The target was the MRH domain of human glucosidase 2 subunit beta: SQCYELTTNEYVYRLCPFKLVSQKPKLGGSPTSLGTWGSWIGPDHDKFSAMKYEQGTGCWQGPNRSTTVRLLCGKETMVTSTTEPSRCEYLMELMTPAACPE

The starting binder was an antibody Fv: VH: QVQLQQSGPRLVRPSQTLSLTCAISGDSISSTSAAWSWIRQSPSRGLEWLGRTLYRSSFRNDYAVSVKSRITVNPDTSRNQFTLQLNSVTPEDTALYYCARLDIPRPGDPNVKVYWGQGTLVTVSS VL: QSALTQPASVSGSPGQSITISCTGTSSDIGRFNQPSWYQQHPDKAPKVLLYEVNTRPSGVSSRFSGSKSGNTASLTISGLQAEDQADYHCSSRTTNNTYVFGGGTKLTVL

Predicted complex (target, then binder):
Amino acid sequence: SQCYELTTNEYVYRLCPFKLVSQKPKLGGSPTSLGTWGSWIGPDHDKFSAMKYEQGTGCWQGPNRSTTVRLLCGKETMVTSTTEPSRCEYLMELMTPAACPE
Amino acid sequence: QVQLQQSGPRLVRPSQTLSLTCAISGDSISSTSAAWSWIRQSPSRGLEWLGRTLYRSSFRNDYAVSVKSRITVNPDTSRNQFTLQLNSVTPEDTALYYCARLDIPRPGDPNVKVYWGQGTLVTVSS
Amino acid sequence: QSALTQPASVSGSPGQSITISCTGTSSDIGRFNQPSWYQQHPDKAPKVLLYEVNTRPSGVSSRFSGSKSGNTASLTISGLQAEDQADYHCSSRTTNNTYVFGGGTKLTVL
Repeated sequence: SQCYELTTNEYVYRLCPFKLVSQKPKLGGSPTSLGTWGSWIGPDHDKFSAMKYEQGTGCWQGPNRSTTVRLLCGKETMVTSTTEPSRCEYLMELMTPAACPE
Repeated sequence: QVQLQQSGPRLVRPSQTLSLTCAISGDSISSTSAAWSWIRQSPSRGLEWLGRTLYRSSFRNDYAVSVKSRITVNPDTSRNQFTLQLNSVTPEDTALYYCARLDIPRPGDPNVKVYWGQGTLVTVSS
Repeated sequence: QSALTQPASVSGSPGQSITISCTGTSSDIGRFNQPSWYQQHPDKAPKVLLYEVNTRPSGVSSRFSGSKSGNTASLTISGLQAEDQADYHCSSRTTNNTYVFGGGTKLTVL
């Protein structure tokens, strides 16, 4: 139910777990969907290590935006980075106690 | 400089398959920055977007509804080219065919580039 | 039958502003912020003027601007010049992740 934000020079990125990833221009404007909750896509031995958000707003001439969220062990829940390794495909890192080994 | 060189027949008989090739220089067909498209133009229907291929871990294709049952776009990484195959052509498929490379924009950078092949006028008639 | 409706022709005098409309449906222009505009001179391939409603690539004059309201996109050319005489094509993304074009508009500069 809680959302987490990362502010960069140009955008505020927002992750609402199991709902939506979005970006909003820092200087104002409407948010753009980077994907809605899809599925867990971690490898077979660590399935819950990555989330996939899909069917976001399409890029001109490109795919619909999507985001992979990698979960990393941390003491607090926070988004620590967001990158766009391929145009319109985003990689976000979320630290969370939920990702720590027991 | 990116250049797109088209080749293929200029006359095709009805019911046959139209096959055109677009050879790429100055870029890779596996570029994740690009959409590789086929667009045609006729006096009666103007410009028509036919389909595209783009690369994300594998090639993904999207085709216009009007030709979806007849079209295939084939990327070829070894030859750095992509082809259009349009089956079961009729005289309504007579058009000037272009291949094109369209940039997929990145956030905060409005500068996109669009490169076109030289165009191939294909006539479909008996 | 083009998927998007444009007027067949428009005209204007040097220095004037003109607007070209492009009307689609709730499944294309009405749904996505993806209208784009192309300029085409005789015997040349189209050149992109605007994409994503009003985003202008480098090298395109600020005299070209775009807007969208409901199912209609508009291209406005201010300070009309003789070299603006050309065909203008609108395009939009559809719900099927494909693109459609309008029928084109011939602009005559008188």

The site centred on target stretches Gly58 to Arg65 and Glu84 to Tyr90. Trp60 lay between CDR-H3 and VL, while VH loops met Arg87 and Glu89. Binder residues are labelled VH or VL and target residues are unlabelled, with numbering sequential along each chain.

Each candidate was made from the best design so far, the parent, and replaced it only if better. All structures and outcomes came from computation, not from an assay.

With VH Ser33Glu, VH Ala35Leu and VL Tyr99Leu, the predicted hold on the target was weaker. VH Glu33 gained a salt bridge to Arg87, and both leucines touched Gln61. However, VL Leu99 lacked the hydroxyl that had bonded to the Cys59 and Gln61 backbone, a loss that may have outweighed the new bridge.

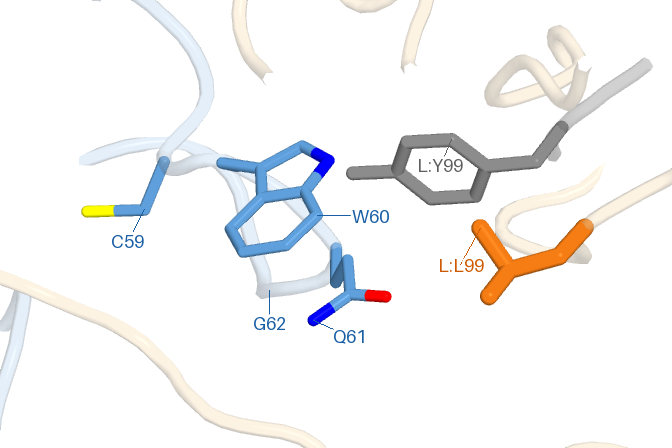
VL Tyr99Leu is shown near Cys59 and Gln61, with the old side chain gray, the new orange and target residues blue. Dashes in these pictures mark polar contacts in a single prediction; only those that persist from model to model count as bonds in the text.

The candidate with VL Gln34Val and VL Asn97Thr was expected to bind less avidly than the parent. Valine still lay against Trp60 but could not replace glutamine's hydrogen bond to the Gly58 backbone. This seemed the likelier cost, since VL Asn97 had only grazed Asn64.

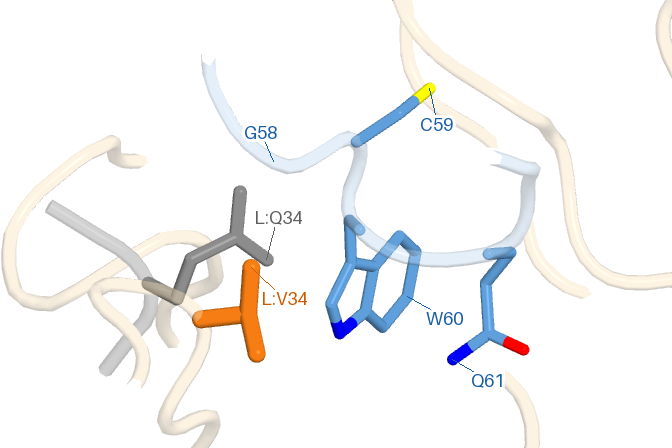
VL Gln34Val is shown beside Gly58 and Trp60.

After VH Thr32Asp, VL Ser36Phe and VL Tyr51Val, predicted affinity was far lower. No reliable pose emerged. Both VL positions had flanked Trp60, so enlarging one and shrinking the other may have deformed its pocket.

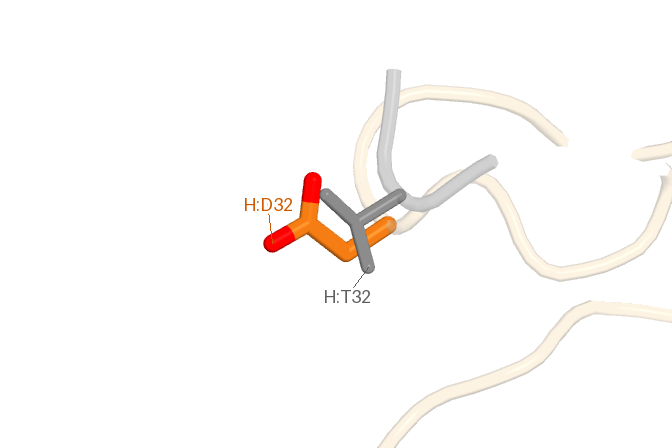
VH Thr32Asp is shown with the old binder overlaid on the new pose and no target residue near enough to draw.

For VH Leu102Asn with VL Ser36Ile, the computed strength of binding shrank sharply, and the complex could not be placed with confidence. Both original residues had touched Trp60. A polar amide in place of leucine, or a bulky branch in place of serine, plausibly disturbed the fit around the indole.

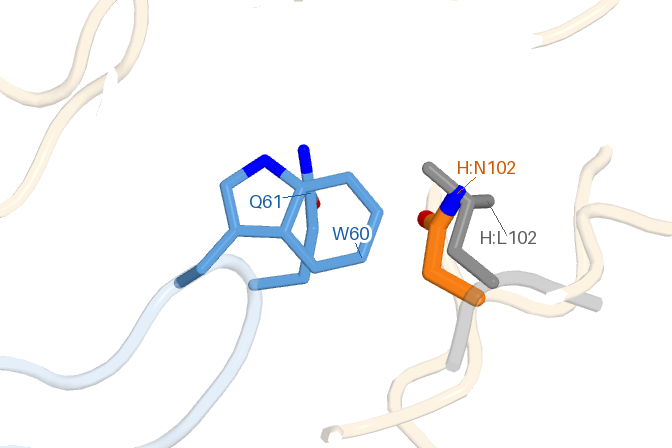
VH Leu102Asn is shown with Trp60 and Gln61.

Adding VH Arg52His and VL Tyr99Val was predicted to make binding much weaker. The old side chains had hydrogen-bonded to the backbone around Gln61. Their shorter replacements probably could not, although the pose was too uncertain to tell.

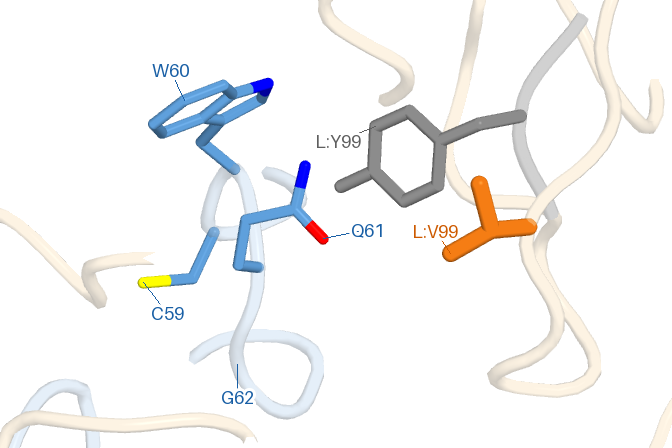
VL Tyr99Val is shown against Cys59 through Gly62.

VH Ser33Gln, VH Ile104Leu and VL Gln34Tyr were modelled as probably a neutral change. VH Gln33 added a hydrogen bond to Arg87, and VH Leu104 preserved the backbone bond to that residue. VL Tyr34 left Trp60 for Thr57 and Gly58 but, unlike valine, still bonded to the Gly58 backbone.

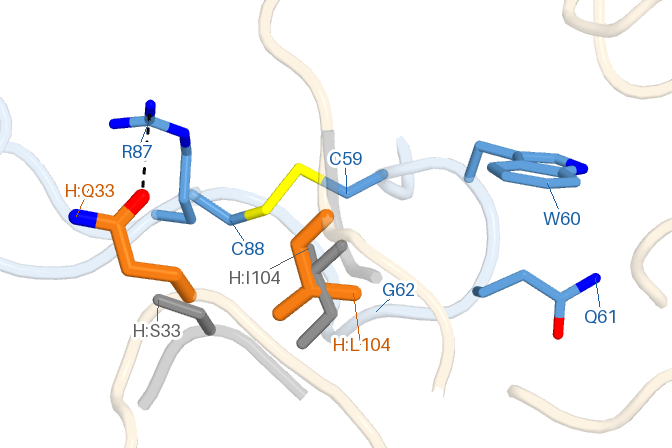
VH Ile104Leu and VH Ser33Gln are shown near Gln61 and Arg87.

With VH Leu102Phe, VH Pro105Gly and VL Arg93Lys, the predicted hold was slightly stronger, and this candidate became the parent. Phenylalanine set an aromatic ring against Trp60 and Gln61, while glycine traded proline's packing for a backbone hydrogen bond with Trp60. Lysine gave up arginine's bonds to Cys59, Gly62 and Asn64, which were apparently dispensable in this combination.

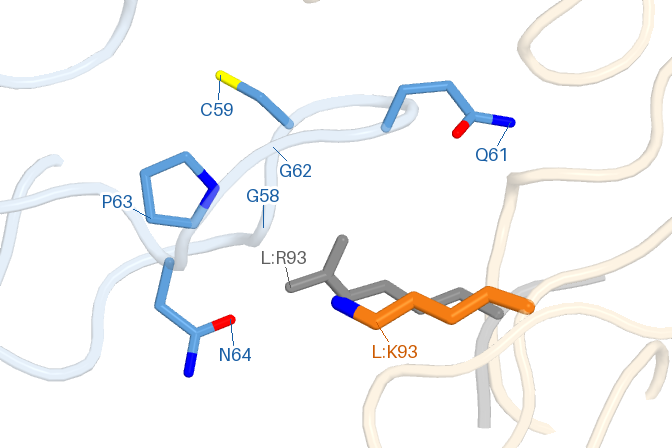
VL Arg93Lys is shown near Gly58, Gly62 and Asn64.

The candidate with VH Phe102Leu and VL Gln34Tyr was expected to bind about as well as the parent. Both positions lost touch with Trp60, but the Gly58 bond survived. A new hydrogen bond from VL Ser36 to Trp60 and a salt bridge from VH Asp103 to Arg87 may have compensated.

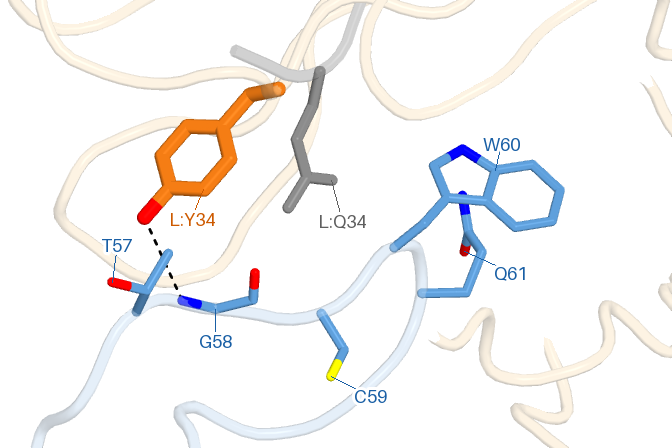
VL Gln34Tyr is shown with Thr57, Gly58 and Trp60.

After VH Arg56Glu and VH Ile104Asn, computed affinity was far lower, with no dependable pose. The first swap put a negative charge where arginine had paired with Glu89. The second put a polar group where isoleucine had rested on Gly62, Pro63 and Arg87. Either could have been responsible.

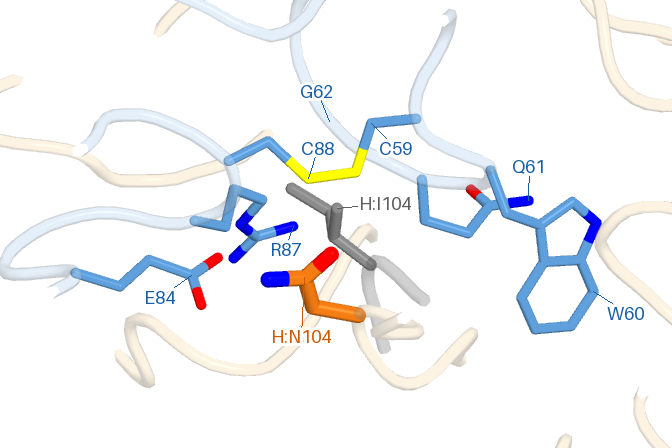
VH Ile104Asn is shown near Gly62 and Arg87.

For VH Phe102Gln, VH Val112Leu and VL Glu52Trp, predicted binding strength fell steeply. The new leucine and tryptophan both contacted Trp60, but VH Gln102 touched only Gln61, and VL Gln34 lost its Gly58 bond. Extra bulk elsewhere around Trp60 seemed a poor substitute for a hydrophobic residue at VH 102.

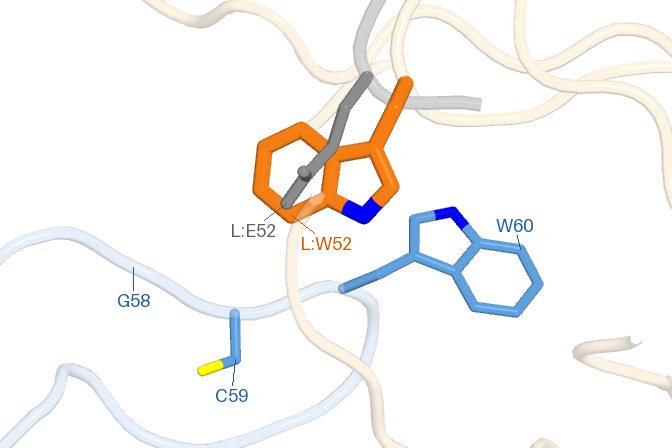
VL Glu52Trp is shown beside Cys59 and Trp60.

Adding VH Arg56Lys and VL Tyr51Phe was predicted to make binding slightly tighter, and both were carried forward. Lysine stayed against Pro63 and Glu89, exchanging the salt bridge for a hydrogen bond to Ser86. Phenylalanine met Trp60 as tyrosine had, suggesting that this framework position had no need of a hydroxyl.

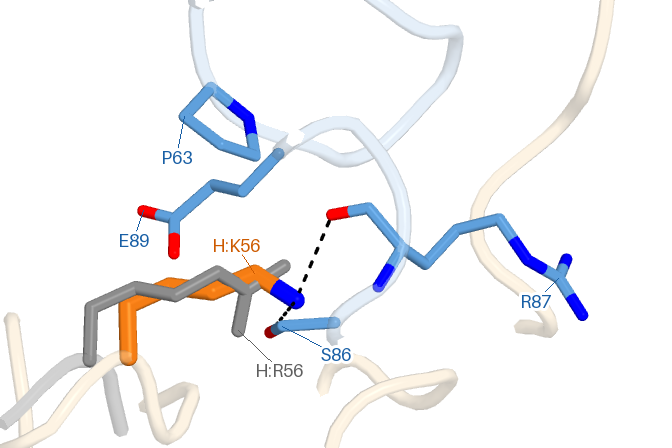
VH Arg56Lys is shown with Pro63, Ser86 and Glu89.

VH Ser33Val with VL Phe51Tyr was modelled as probably a worse binder. The swapped residues kept their respective contacts with Arg87 and Trp60. VH Thr32 slipped from Ser86 and VH Ile104 from Cys59, but these shifts offered no clear explanation.

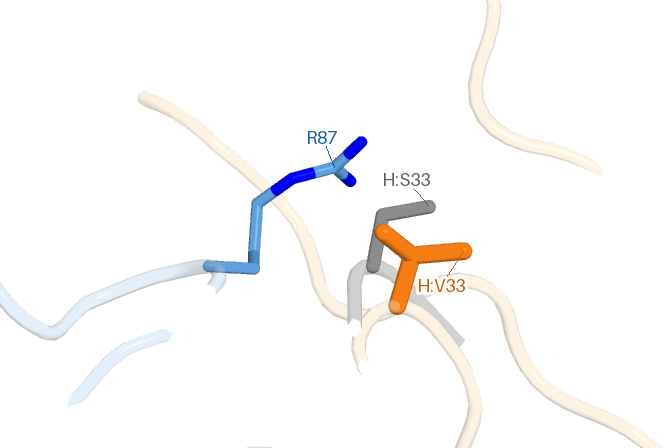
VH Ser33Val is shown beside Arg87.

With VH Arg52Leu, VH Leu54Ala and VH Pro107Glu, the predicted hold was far weaker. Glutamate reached Tyr11 and Gln23 and formed a salt bridge with Arg65, but neither shortened CDR-H2 residue kept a steady contact. Losing the bond from VH Arg52 to the Gln61 backbone was a plausible cause.

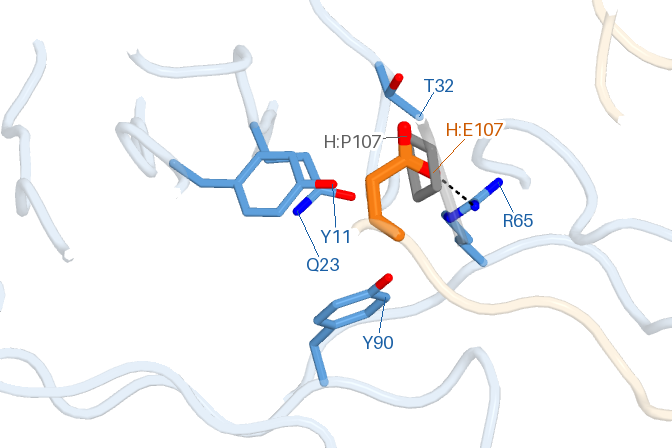
VH Pro107Glu is shown among Tyr11, Gln23 and Arg65.

The candidate with VH Phe102Tyr, VH Gly105Pro and VH Pro107Ile was expected to bind far more avidly than the parent, and replaced it. Tyrosine retained the contacts with Trp60 and Gln61, and the restored proline leaned on Trp60 in place of glycine's backbone bond. Isoleucine kept the contacts with Tyr11 and Arg65 and extended to Gln23 and Thr32 on the target's strands. This broader packing may have helped, though no swap was tested alone.

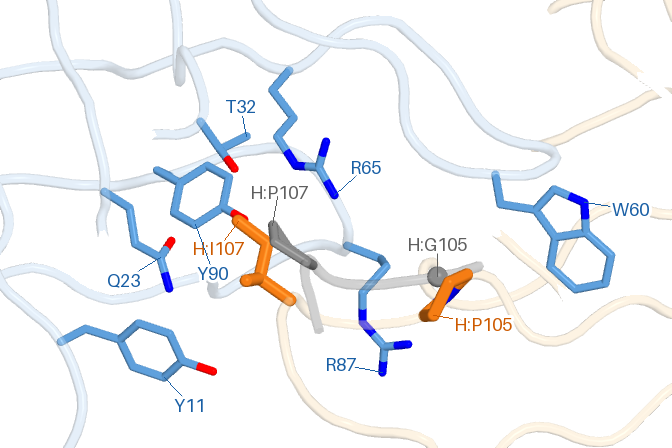
VH Pro107Ile and VH Gly105Pro are shown with Tyr11, Gln23 and Trp60.

After VH Pro105Gly and VL Phe51Tyr, predicted affinity was lower. Glycine regained its backbone bond to Trp60 at the expense of proline's packing, tyrosine stayed on Trp60, and VH Thr32 let go of Ser86 and Arg87. Proline's rigid ring may have suited this version of the loop, although glycine had been part of an earlier slight gain.

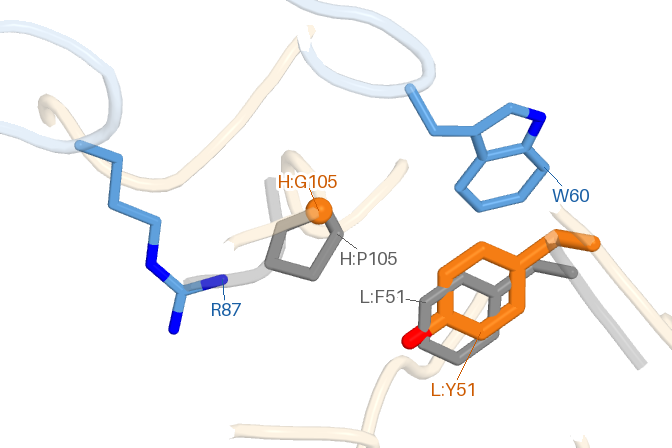
VH Pro105Gly and VL Phe51Tyr are shown with Trp60 and Arg87.

For VH Tyr102Ser, VH Pro105Val and VH Arg106Lys, computed binding strength shrank greatly. Valine still touched Trp60, but serine did not, and lysine lost arginine's salt bridge and hydrogen bond to Glu84. The candidate had probably loosened its grip on both target loops at once.

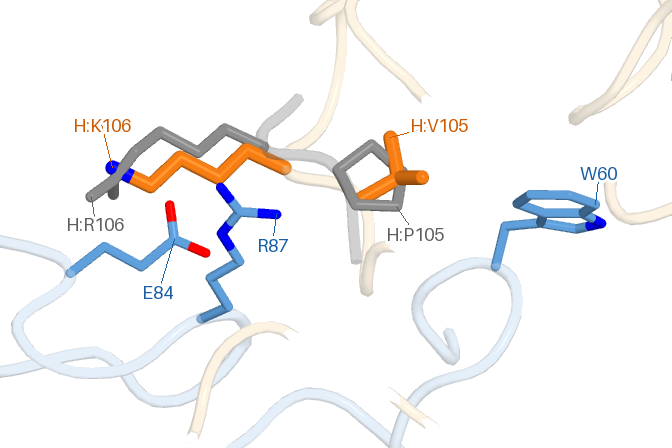
VH Pro105Val and VH Arg106Lys are shown with Trp60, Glu84 and Arg87.

Adding VH Arg60Asn and VH Ile107Val was predicted to make little difference to binding. Asparagine dropped the salt bridge to Glu89, which thus appeared inessential. Valine, also branched and hydrophobic, covered much the same patch as isoleucine, gaining Pro25 and losing Arg65.

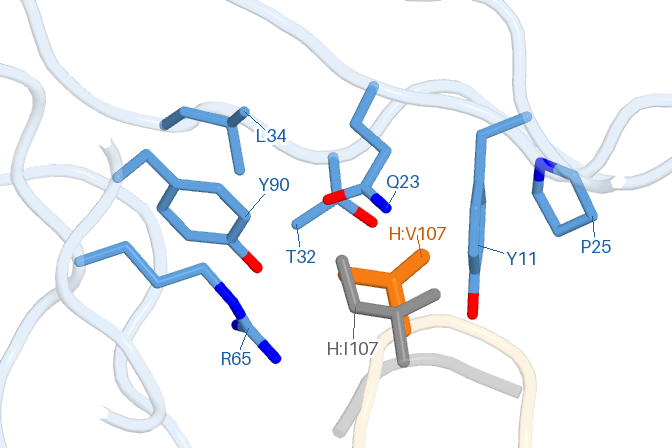
VH Ile107Val is shown among Tyr11, Gln23 and Pro25.

VH Lys56Arg, VL Phe51Tyr and VL Pro57Ala were modelled as probably neutral. Arginine recovered its salt bridge to Glu89 while VH Arg60 lost its own, perhaps an even trade. Tyrosine kept the Trp60 contact, and VL 57 made no steady contact before or after.

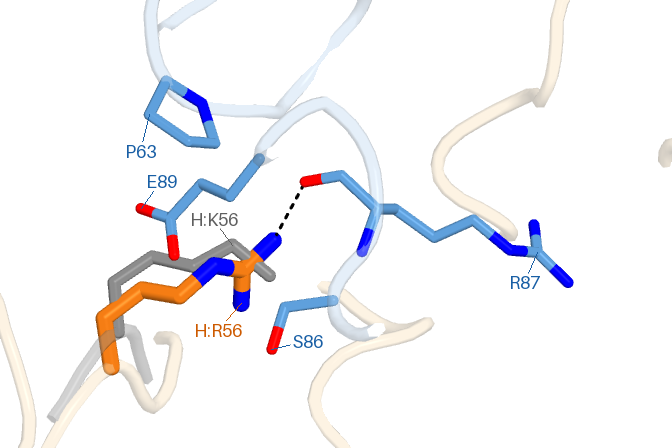
VH Lys56Arg is shown near Ser86 and Glu89.

The best design carried VH Arg56Lys, VH Leu102Tyr, VH Pro107Ile, VL Tyr51Phe and VL Arg93Lys. It had a confidently modelled interface and was predicted to bind far better than the start.

Its sequence was: VH: QVQLQQSGPRLVRPSQTLSLTCAISGDSISSTSAAWSWIRQSPSRGLEWLGRTLYKSSFRNDYAVSVKSRITVNPDTSRNQFTLQLNSVTPEDTALYYCARYDIPRIGDPNVKVYWGQGTLVTVSS VL: QSALTQPASVSGSPGQSITISCTGTSSDIGRFNQPSWYQQHPDKAPKVLLFEVNTRPSGVSSRFSGSKSGNTASLTISGLQAEDQADYHCSSKTTNNTYVFGGGTKLTVL

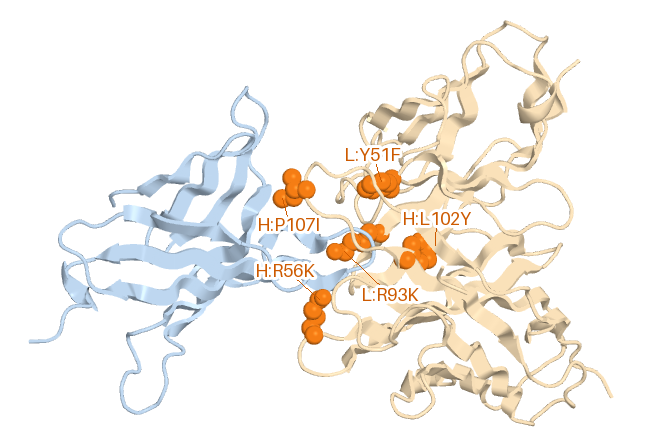
The whole final complex is shown with the target pale blue, the binder pale orange and side chains differing from the start as orange spheres.

Because swaps always came in groups, the preferences of single positions remained inferences. The predictions favored a close, largely hydrophobic enclosure for Trp60, with aromatic rings at VH 102 and VL 51, proline at VH 105 and a small residue at VL 36. Around it, they favored side chains able to hydrogen-bond to the target's loop backbone: VH Arg52, VL Tyr99, and glutamine or tyrosine at VL 34. Toward Glu84, Arg87 and Glu89, they favored VH Arg106, an aliphatic residue at VH 104 and a positive one at VH 56. A branched hydrophobic residue at VH 107 suited the patch by Tyr11.

The changes to avoid were polar, nonaromatic residues at VH 102 or VH 104, bulk at VL 36, an acid at VH 56, and the removal of backbone bonding at VH 52, VL 34 or VL 99. New salt bridges did not rescue the candidates that had replaced VH Arg52 or VL Tyr99.